The target is the universal stress protein UspA from Pseudonocardiaceae.

Target sequence: MDETIVVGVDGSPVSRTALHWAVEEAKLRGCAVEAVLAWHVDYAMVIGPMSATIAAGMDRDKLREDHRRLLEDMAAEAGPEVRAVLAEGDARDVLAKASEHATLLVVGSRGAGPVREVLLGSVSSYCVHHASCPVVVVRDPKPEHVEPKPVITPGPLL

Starting minibinder sequence: GTIRIYSSDYPGIPILDAPYDEREEPLLVIIMSYRDKNHYIELLDKNGRLVKRVPVYARKDELNEFWVPVNQ

The two are predicted to dock like this:
Amino acid sequence: MDETIVVGVDGSPVSRTALHWAVEEAKLRGCAVEAVLAWHVDYAMVIGPMSATIAAGMDRDKLREDHRRLLEDMAAEAGPEVRAVLAEGDARDVLAKASEHATLLVVGSRGAGPVREVLLGSVSSYCVHHASCPVVVVRDPKPEHVEPKPVITPGPLL
Amino acid sequence: GTIRIYSSDYPGIPILDAPYDEREEPLLVIIMSYRDKNHYIELLDKNGRLVKRVPVYARKDELNEFWVPVNQ
């Protein structure tokens, strides 16, 4: 496999669309596909007034495993030939570095951010300016008159 | 109830997910973030329904403290 299409994913709907697009493009070109998820460690603690500590979360192995499962689920949805690559670091730096060895870098126009930007989020904008290969920015299809509803629920599974 | 804390980078993966007693209020939430960014603090009741979702801004490499009232 001499040529690889690298796709940046973060679990958002647009990143899933980007991955599916990249898989179809790779079939046309005869390329491999790598889905790259950048992750990093944040730490949180909750303290109650009657207790010293209610909860603390700094389990690097668990956090890494959670991101790995997300990435593998997305890759499996897209196809059996998608190579899952989990990388620690800022998505902008990780993807720009990955572009040095990619035929094509594919990203969604926006990440999971709350603010509606006109066209590009921070990751896609950075990649357009700094990638070492051509960049494809994939946009979500425009919704018709369907009521907005979250397709990603942040609540617990159980 | 349950308290969940999310980074804005990954809204589907909580960095903390833990039970709490609703009589323990306010809660002090401390976040250390690898970069300046938003986080979300979610409180769910005993039935798993979302009661409150609070966006908070965390500064890199600081102990960011947020006081969260439970019964509002």

Nothing here was measured: all structures and effects on binding are a model's predictions.

## Step 1: Binder position 37

Does Lys37Arg do anything to predicted binding?

Result: Not really. In the binder's fourth strand, lysine forms a salt bridge with target Asp42. Arginine keeps it and adds a hydrogen bond to target His40, but either positive side chain seems to serve. The starting sequence remains the working design.

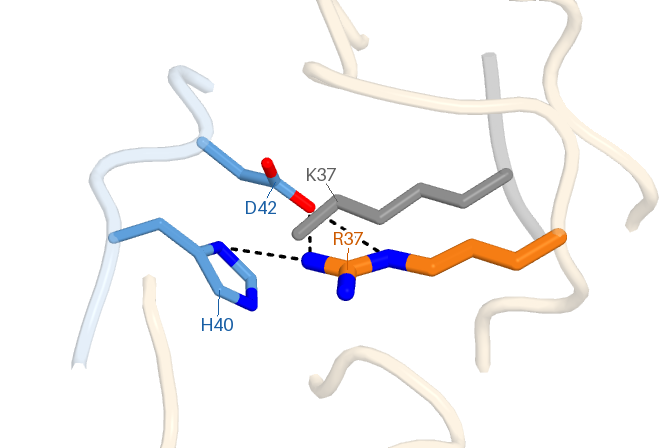
Lys37Arg beside target His40 and Asp42, with the old side chain gray, the new one orange and target residues blue. In every panel, a dashed line is a polar contact in that particular model; only those that persist from model to model count as bonds in the text.

## Step 2: Binder position 28

Is Leu28Met predicted to be better, worse or a tie?

Result: A tie, so leucine stays. Both residues, in the third strand, rest against target Ile47 and pair with its backbone. That main-chain hydrogen bond needs no particular side chain, which may explain the tolerance.

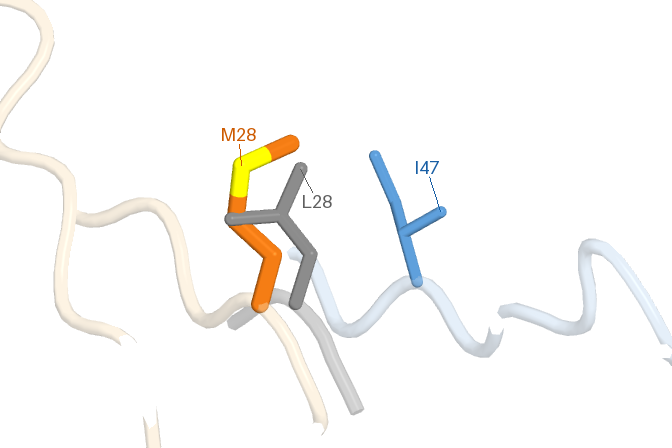
Leu28Met beside target Ile47.

## Step 3: Binder position 7

Would Ser7Arg be expected to help or hurt the interaction?

Result: Hurt, and serine stays. This first-strand serine only grazes target Asp42. Arginine might seem a natural partner for an aspartate, but the variant cannot be placed reliably on the target, so contacts offer no explanation.

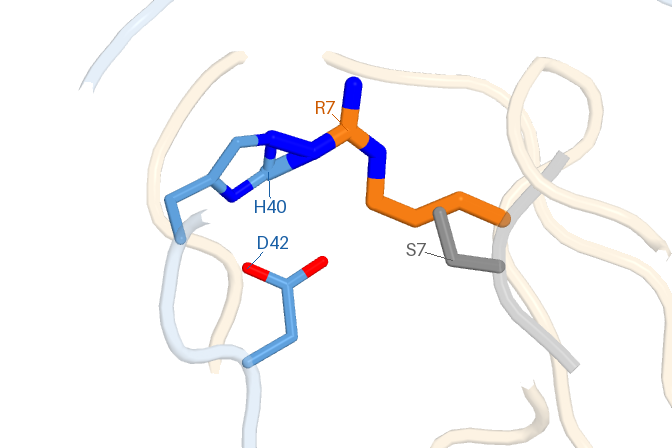
Ser7Arg near target His40 and Asp42.

## Step 4: Binder position 4

True or false: Arg4Lys changes predicted binding very little.

Result: True. Neither side chain at this first-strand position makes lasting contact with the target, and the charge is preserved. The working design is unchanged.

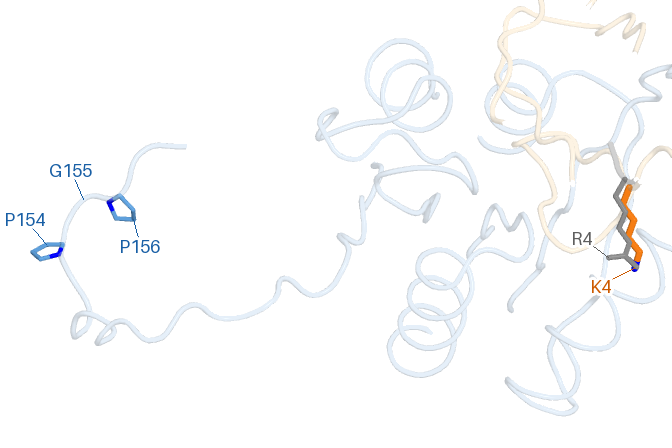
Arg4Lys with target Pro154, Gly155 and Pro156.

## Step 5: Binder position 10

Does Tyr10Arg have any effect on modelled binding?

Result: Yes, it strengthens it greatly. The loop tyrosine lies against target Ala38, Trp39, His40 and His67 and hydrogen-bonds to the Ala38 backbone. Arginine keeps that bond and the His67 contact, adds a hydrogen bond to His67 and reaches target Asp10. A long, positive side chain with several hydrogen-bond donors probably suits this polar site better than a ring. Tyr10Arg enters the working design.

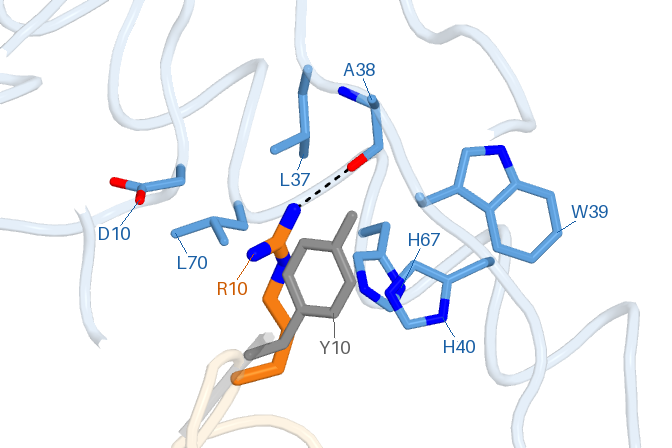
Tyr10Arg among target Asp10, Ala38, Trp39, His40 and His67.

## Step 6: Binder position 18

Tag the prediction for Ala18Phe: better, worse or tie.

Result: Much worse, so alanine stays. From the second strand, alanine just brushes target Ala55, while phenylalanine presses against Ile54 and Ala55. Elsewhere, binder Arg10 stops packing on target His67, and binder Glu24 and Lys37 also lose contacts. The bulky ring may shift the binder out of its fit.

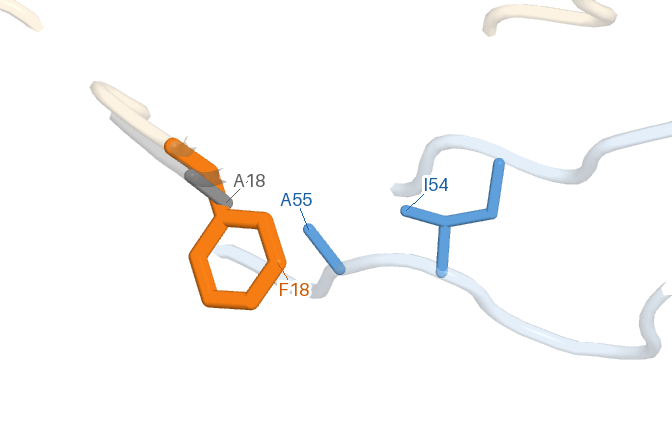
Ala18Phe beside target Ile54 and Ala55.

## Step 7: Binder position 28

Should Leu28Ile help or hurt predicted binding?

Result: Neither, really. Isoleucine gives up the packing against target Ile47 but keeps the backbone hydrogen bond. As with methionine, the main chain appears to matter most. Leucine is retained.

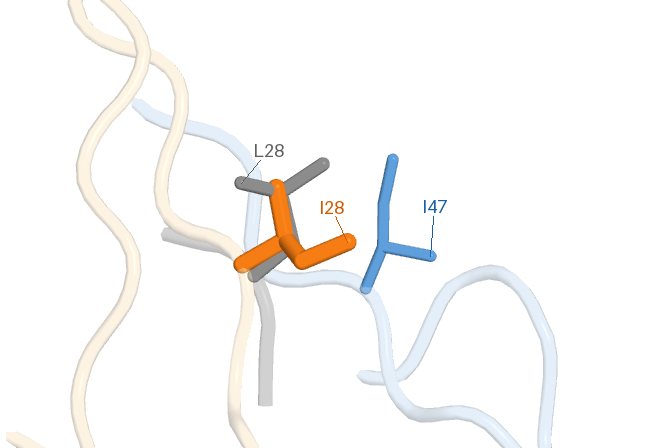
Leu28Ile beside target Ile47.

## Step 8: Binder positions 24 and 34

True or false: Glu24Asp/Tyr34Phe leaves modelled binding about where it is.

Result: True, and neither loop replacement is kept. At binder position 24, aspartate trades glutamate's contact with target Pro49 for packing on Gly48 and Met50 and hydrogen bonds to Met50 and Ser51. At 34, phenylalanine exchanges target Asp90 for Val41, keeping the His40 contact and the backbone bond to Asp42. The tyrosine hydroxyl looks dispensable here, though the two effects could cancel.

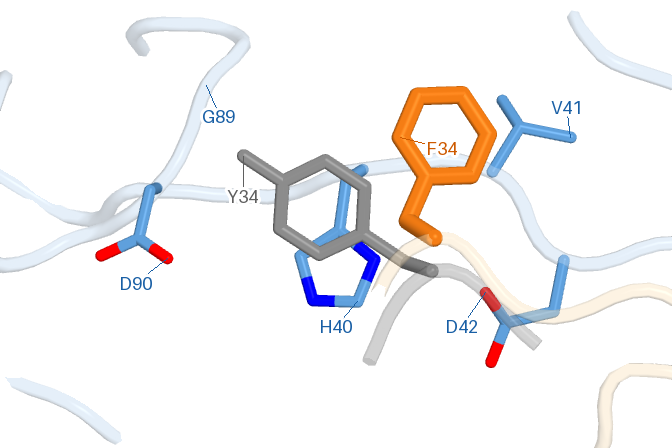
Tyr34Phe near target His40, Val41, Asp42 and Asp90.

## Step 9: Binder position 8

Does Ser8Gly alter predicted binding at all?

Result: Not appreciably. Serine and glycine both sit at the fringe of the interface, hardly touching target Ala112, so this loop side chain probably contributes little. Serine stays.

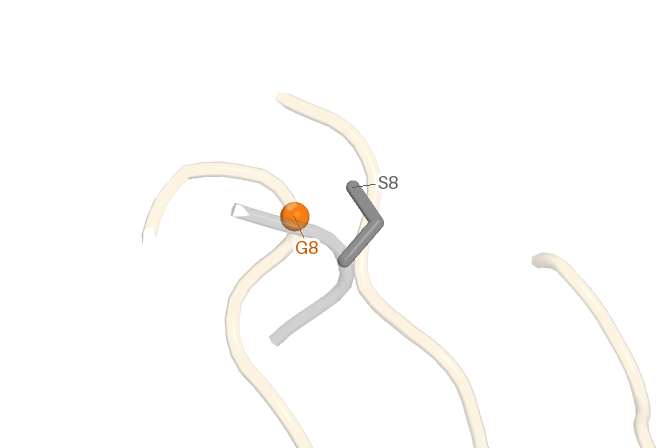
Ser8Gly, with no target residue close enough to draw.

## Step 10: Binder position 35

Is Arg35Tyr computed to be better, worse or a tie?

Result: Better. The loop arginine sits near target Arg92, placing like charges together. Tyrosine instead lies against target His40 and Asp90 and hydrogen-bonds to Asp90 and the Ala91 backbone. Both the relief of repulsion and the new contacts may contribute. Arg35Tyr joins the working design.

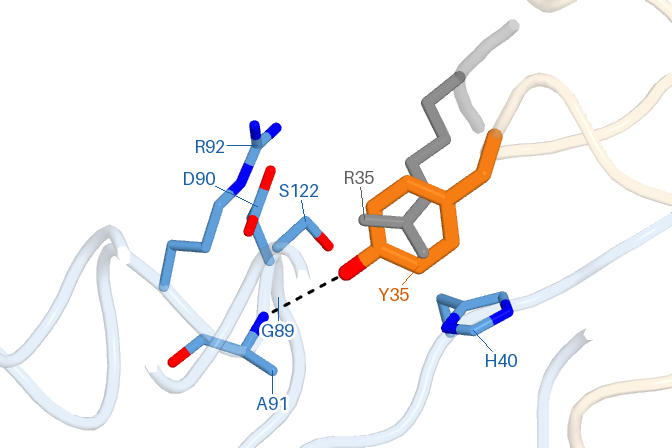
Arg35Tyr near target His40, Asp90, Ala91 and Arg92.

## Step 11: Binder position 10

Would Arg10Gln help or hurt the modelled interaction?

Result: Hurt, so arginine stays. Glutamine still hydrogen-bonds to target His67, but turns to His40 and loses the bond to the Ala38 backbone. Tyrosine makes the Ala38 bond, glutamine the His67 bond, and only arginine both. Its reach, and perhaps its charge, may be the advantage.

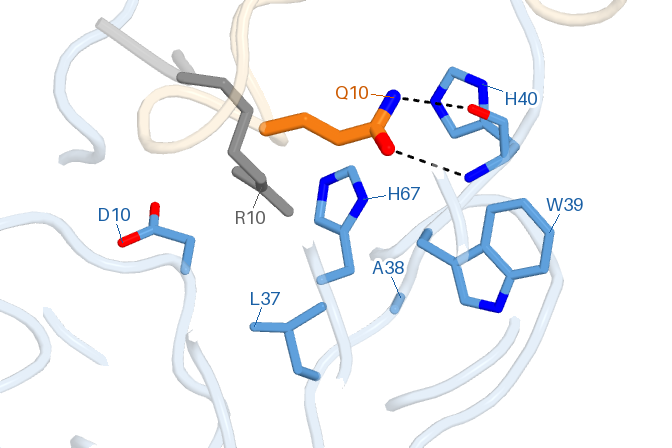
Arg10Gln among target Ala38, His40 and His67.

## Step 12: Binder position 34

True or false: Tyr34His makes little difference to predicted binding.

Result: False; it deteriorates. Tyrosine lies against target His40, Gly89 and Asp90, with hydrogen bonds to Asp42 and the Asp90 backbone. Histidine merely skims target Tyr43, and the salt bridge from binder Lys37 to target Asp42 disappears. The smaller, more polar ring seems unable to hold this loop in place. Tyrosine stays.

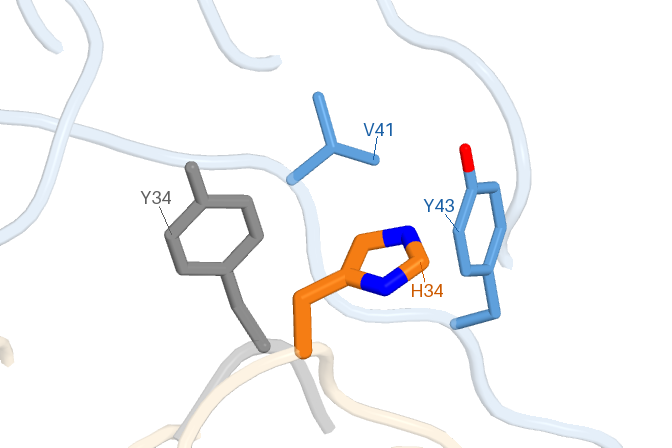
Tyr34His near target Val41 and Tyr43, with the old binder laid onto the new pose.

## Step 13: Binder position 34

Does Tyr34Leu do anything to computed binding?

Result: Yes, it weakens it, and is set aside. Leucine loses tyrosine's contacts, scarcely reaching target Val41 and Asp42, and binder Lys37 again loses its salt bridge. Since phenylalanine is tolerated in step 8, the site seems to favor a six-membered aromatic ring over hydrophobicity alone.

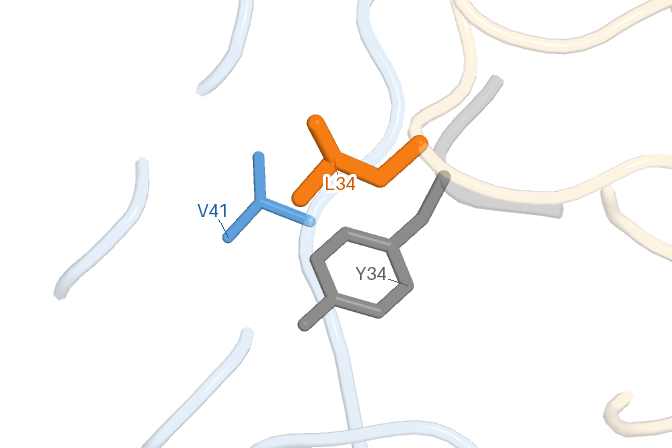
Tyr34Leu near target Val41, with the old binder laid onto the new pose.

## Step 14: Binder positions 5 and 23

Tag the prediction for Ile5Val/Arg23Gln: better, worse or tie.

Result: Better, and both enter the working design. First-strand valine rests on target Ala44 just as isoleucine does, and neither residue at loop position 23 steadily touches the target. Elsewhere, binder Ser7 and Asp9 gain hydrogen bonds to target Asp42 and His40, respectively, and binder Ile13 regains contact with target Leu70. The effect may be indirect, and neither replacement can be credited alone.

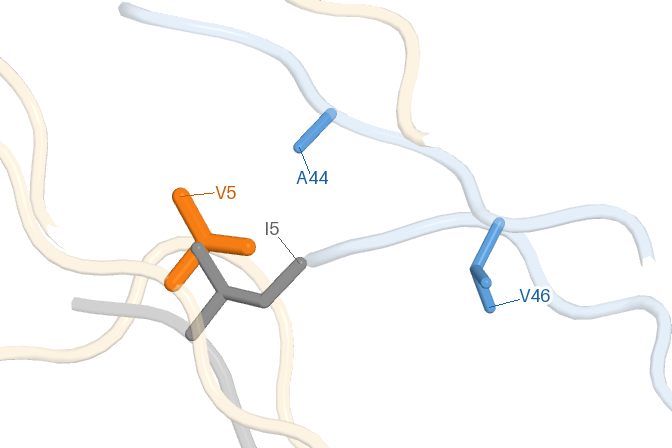
Ile5Val beside target Ala44 and Val46.

## Step 15: Binder position 13

Is Ile13Met expected to help or hurt the interaction?

Result: Hurt, by a large margin, so isoleucine stays. This loop residue sits against Asp66, His67 and Leu70 on a target helix. Methionine keeps those contacts and adds Leu63, but hydrogen bonds vanish between binder Ile15 and target Met58, and between binder Ser7 and target Asp42. The longer, more flexible side chain may displace its neighbors.

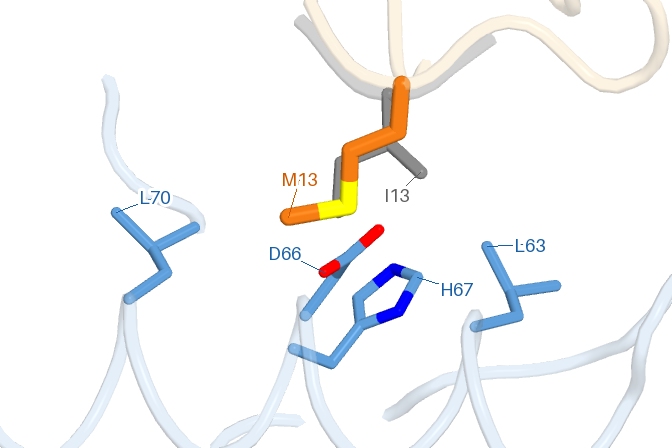
Ile13Met against target Leu63, Asp66, His67 and Leu70.

## Step 16: Binder position 38

True or false: compared with the working design, Asn38Ile barely changes predicted binding.

Result: False; it deteriorates, and asparagine stays. This fourth-strand asparagine has no stable target contact, whereas isoleucine touches target Pro114. The same Ser7 and Ile15 hydrogen bonds are lost, and binder Ile30 stops packing on target Met45. The new hydrophobic contact may come at the expense of the central fit.

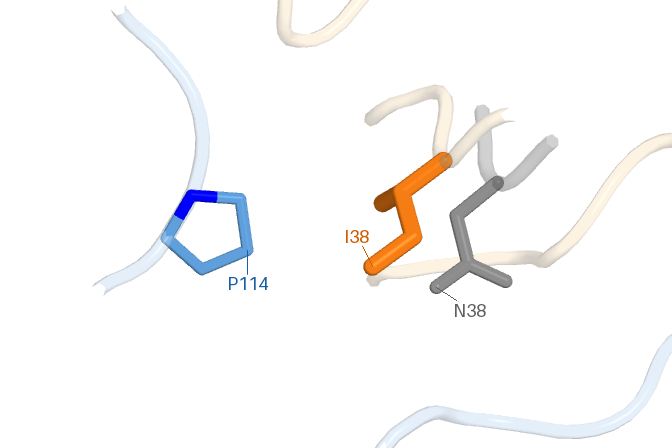
Asn38Ile beside target Pro114.

## What the predictions favor

The best design comes from step 14 and carries Ile5Val/Tyr10Arg/Arg23Gln/Arg35Tyr. Its interface is modelled with confidence, and it is predicted to bind far better than the start.

Final sequence: GTIRVYSSDRPGIPILDAPYDEQEEPLLVIIMSYYDKNHYIELLDKNGRLVKRVPVYARKDELNEFWVPVNQ

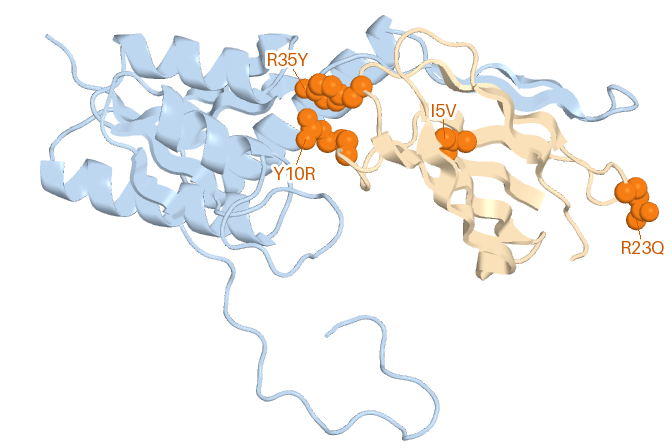
The final complex, with the target pale blue, the binder pale orange and side chains that differ from the start as orange spheres.

The predictions favor a binder that pairs with the target's strand: the backbones of binder Leu28, Ile30 and Met32 bond to target Ile47, Met45 and Tyr43. Hydrophobic binder residues at 3, 5, 15, 16 and 27 cover target Ala44 and Val46, while binder Glu24 hydrogen-bonds along target Met50 to Thr53.

Side-chain preferences are clearest in the binder's loops. Position 10 favors arginine, linking target Ala38 and His67, and 13 favors isoleucine against the helix. Position 34 favors tyrosine, or possibly phenylalanine, against target His40, and 35 favors tyrosine beside target Asp90. In the fourth strand, lysine or arginine at 37 suits target Asp42.

The binder residues to avoid, by these predictions, are arginine at 7 or 35, methionine at 13, phenylalanine at 18, histidine or leucine at 34 and isoleucine at 38. An extra local contact is a poor trade when established ones are lost elsewhere.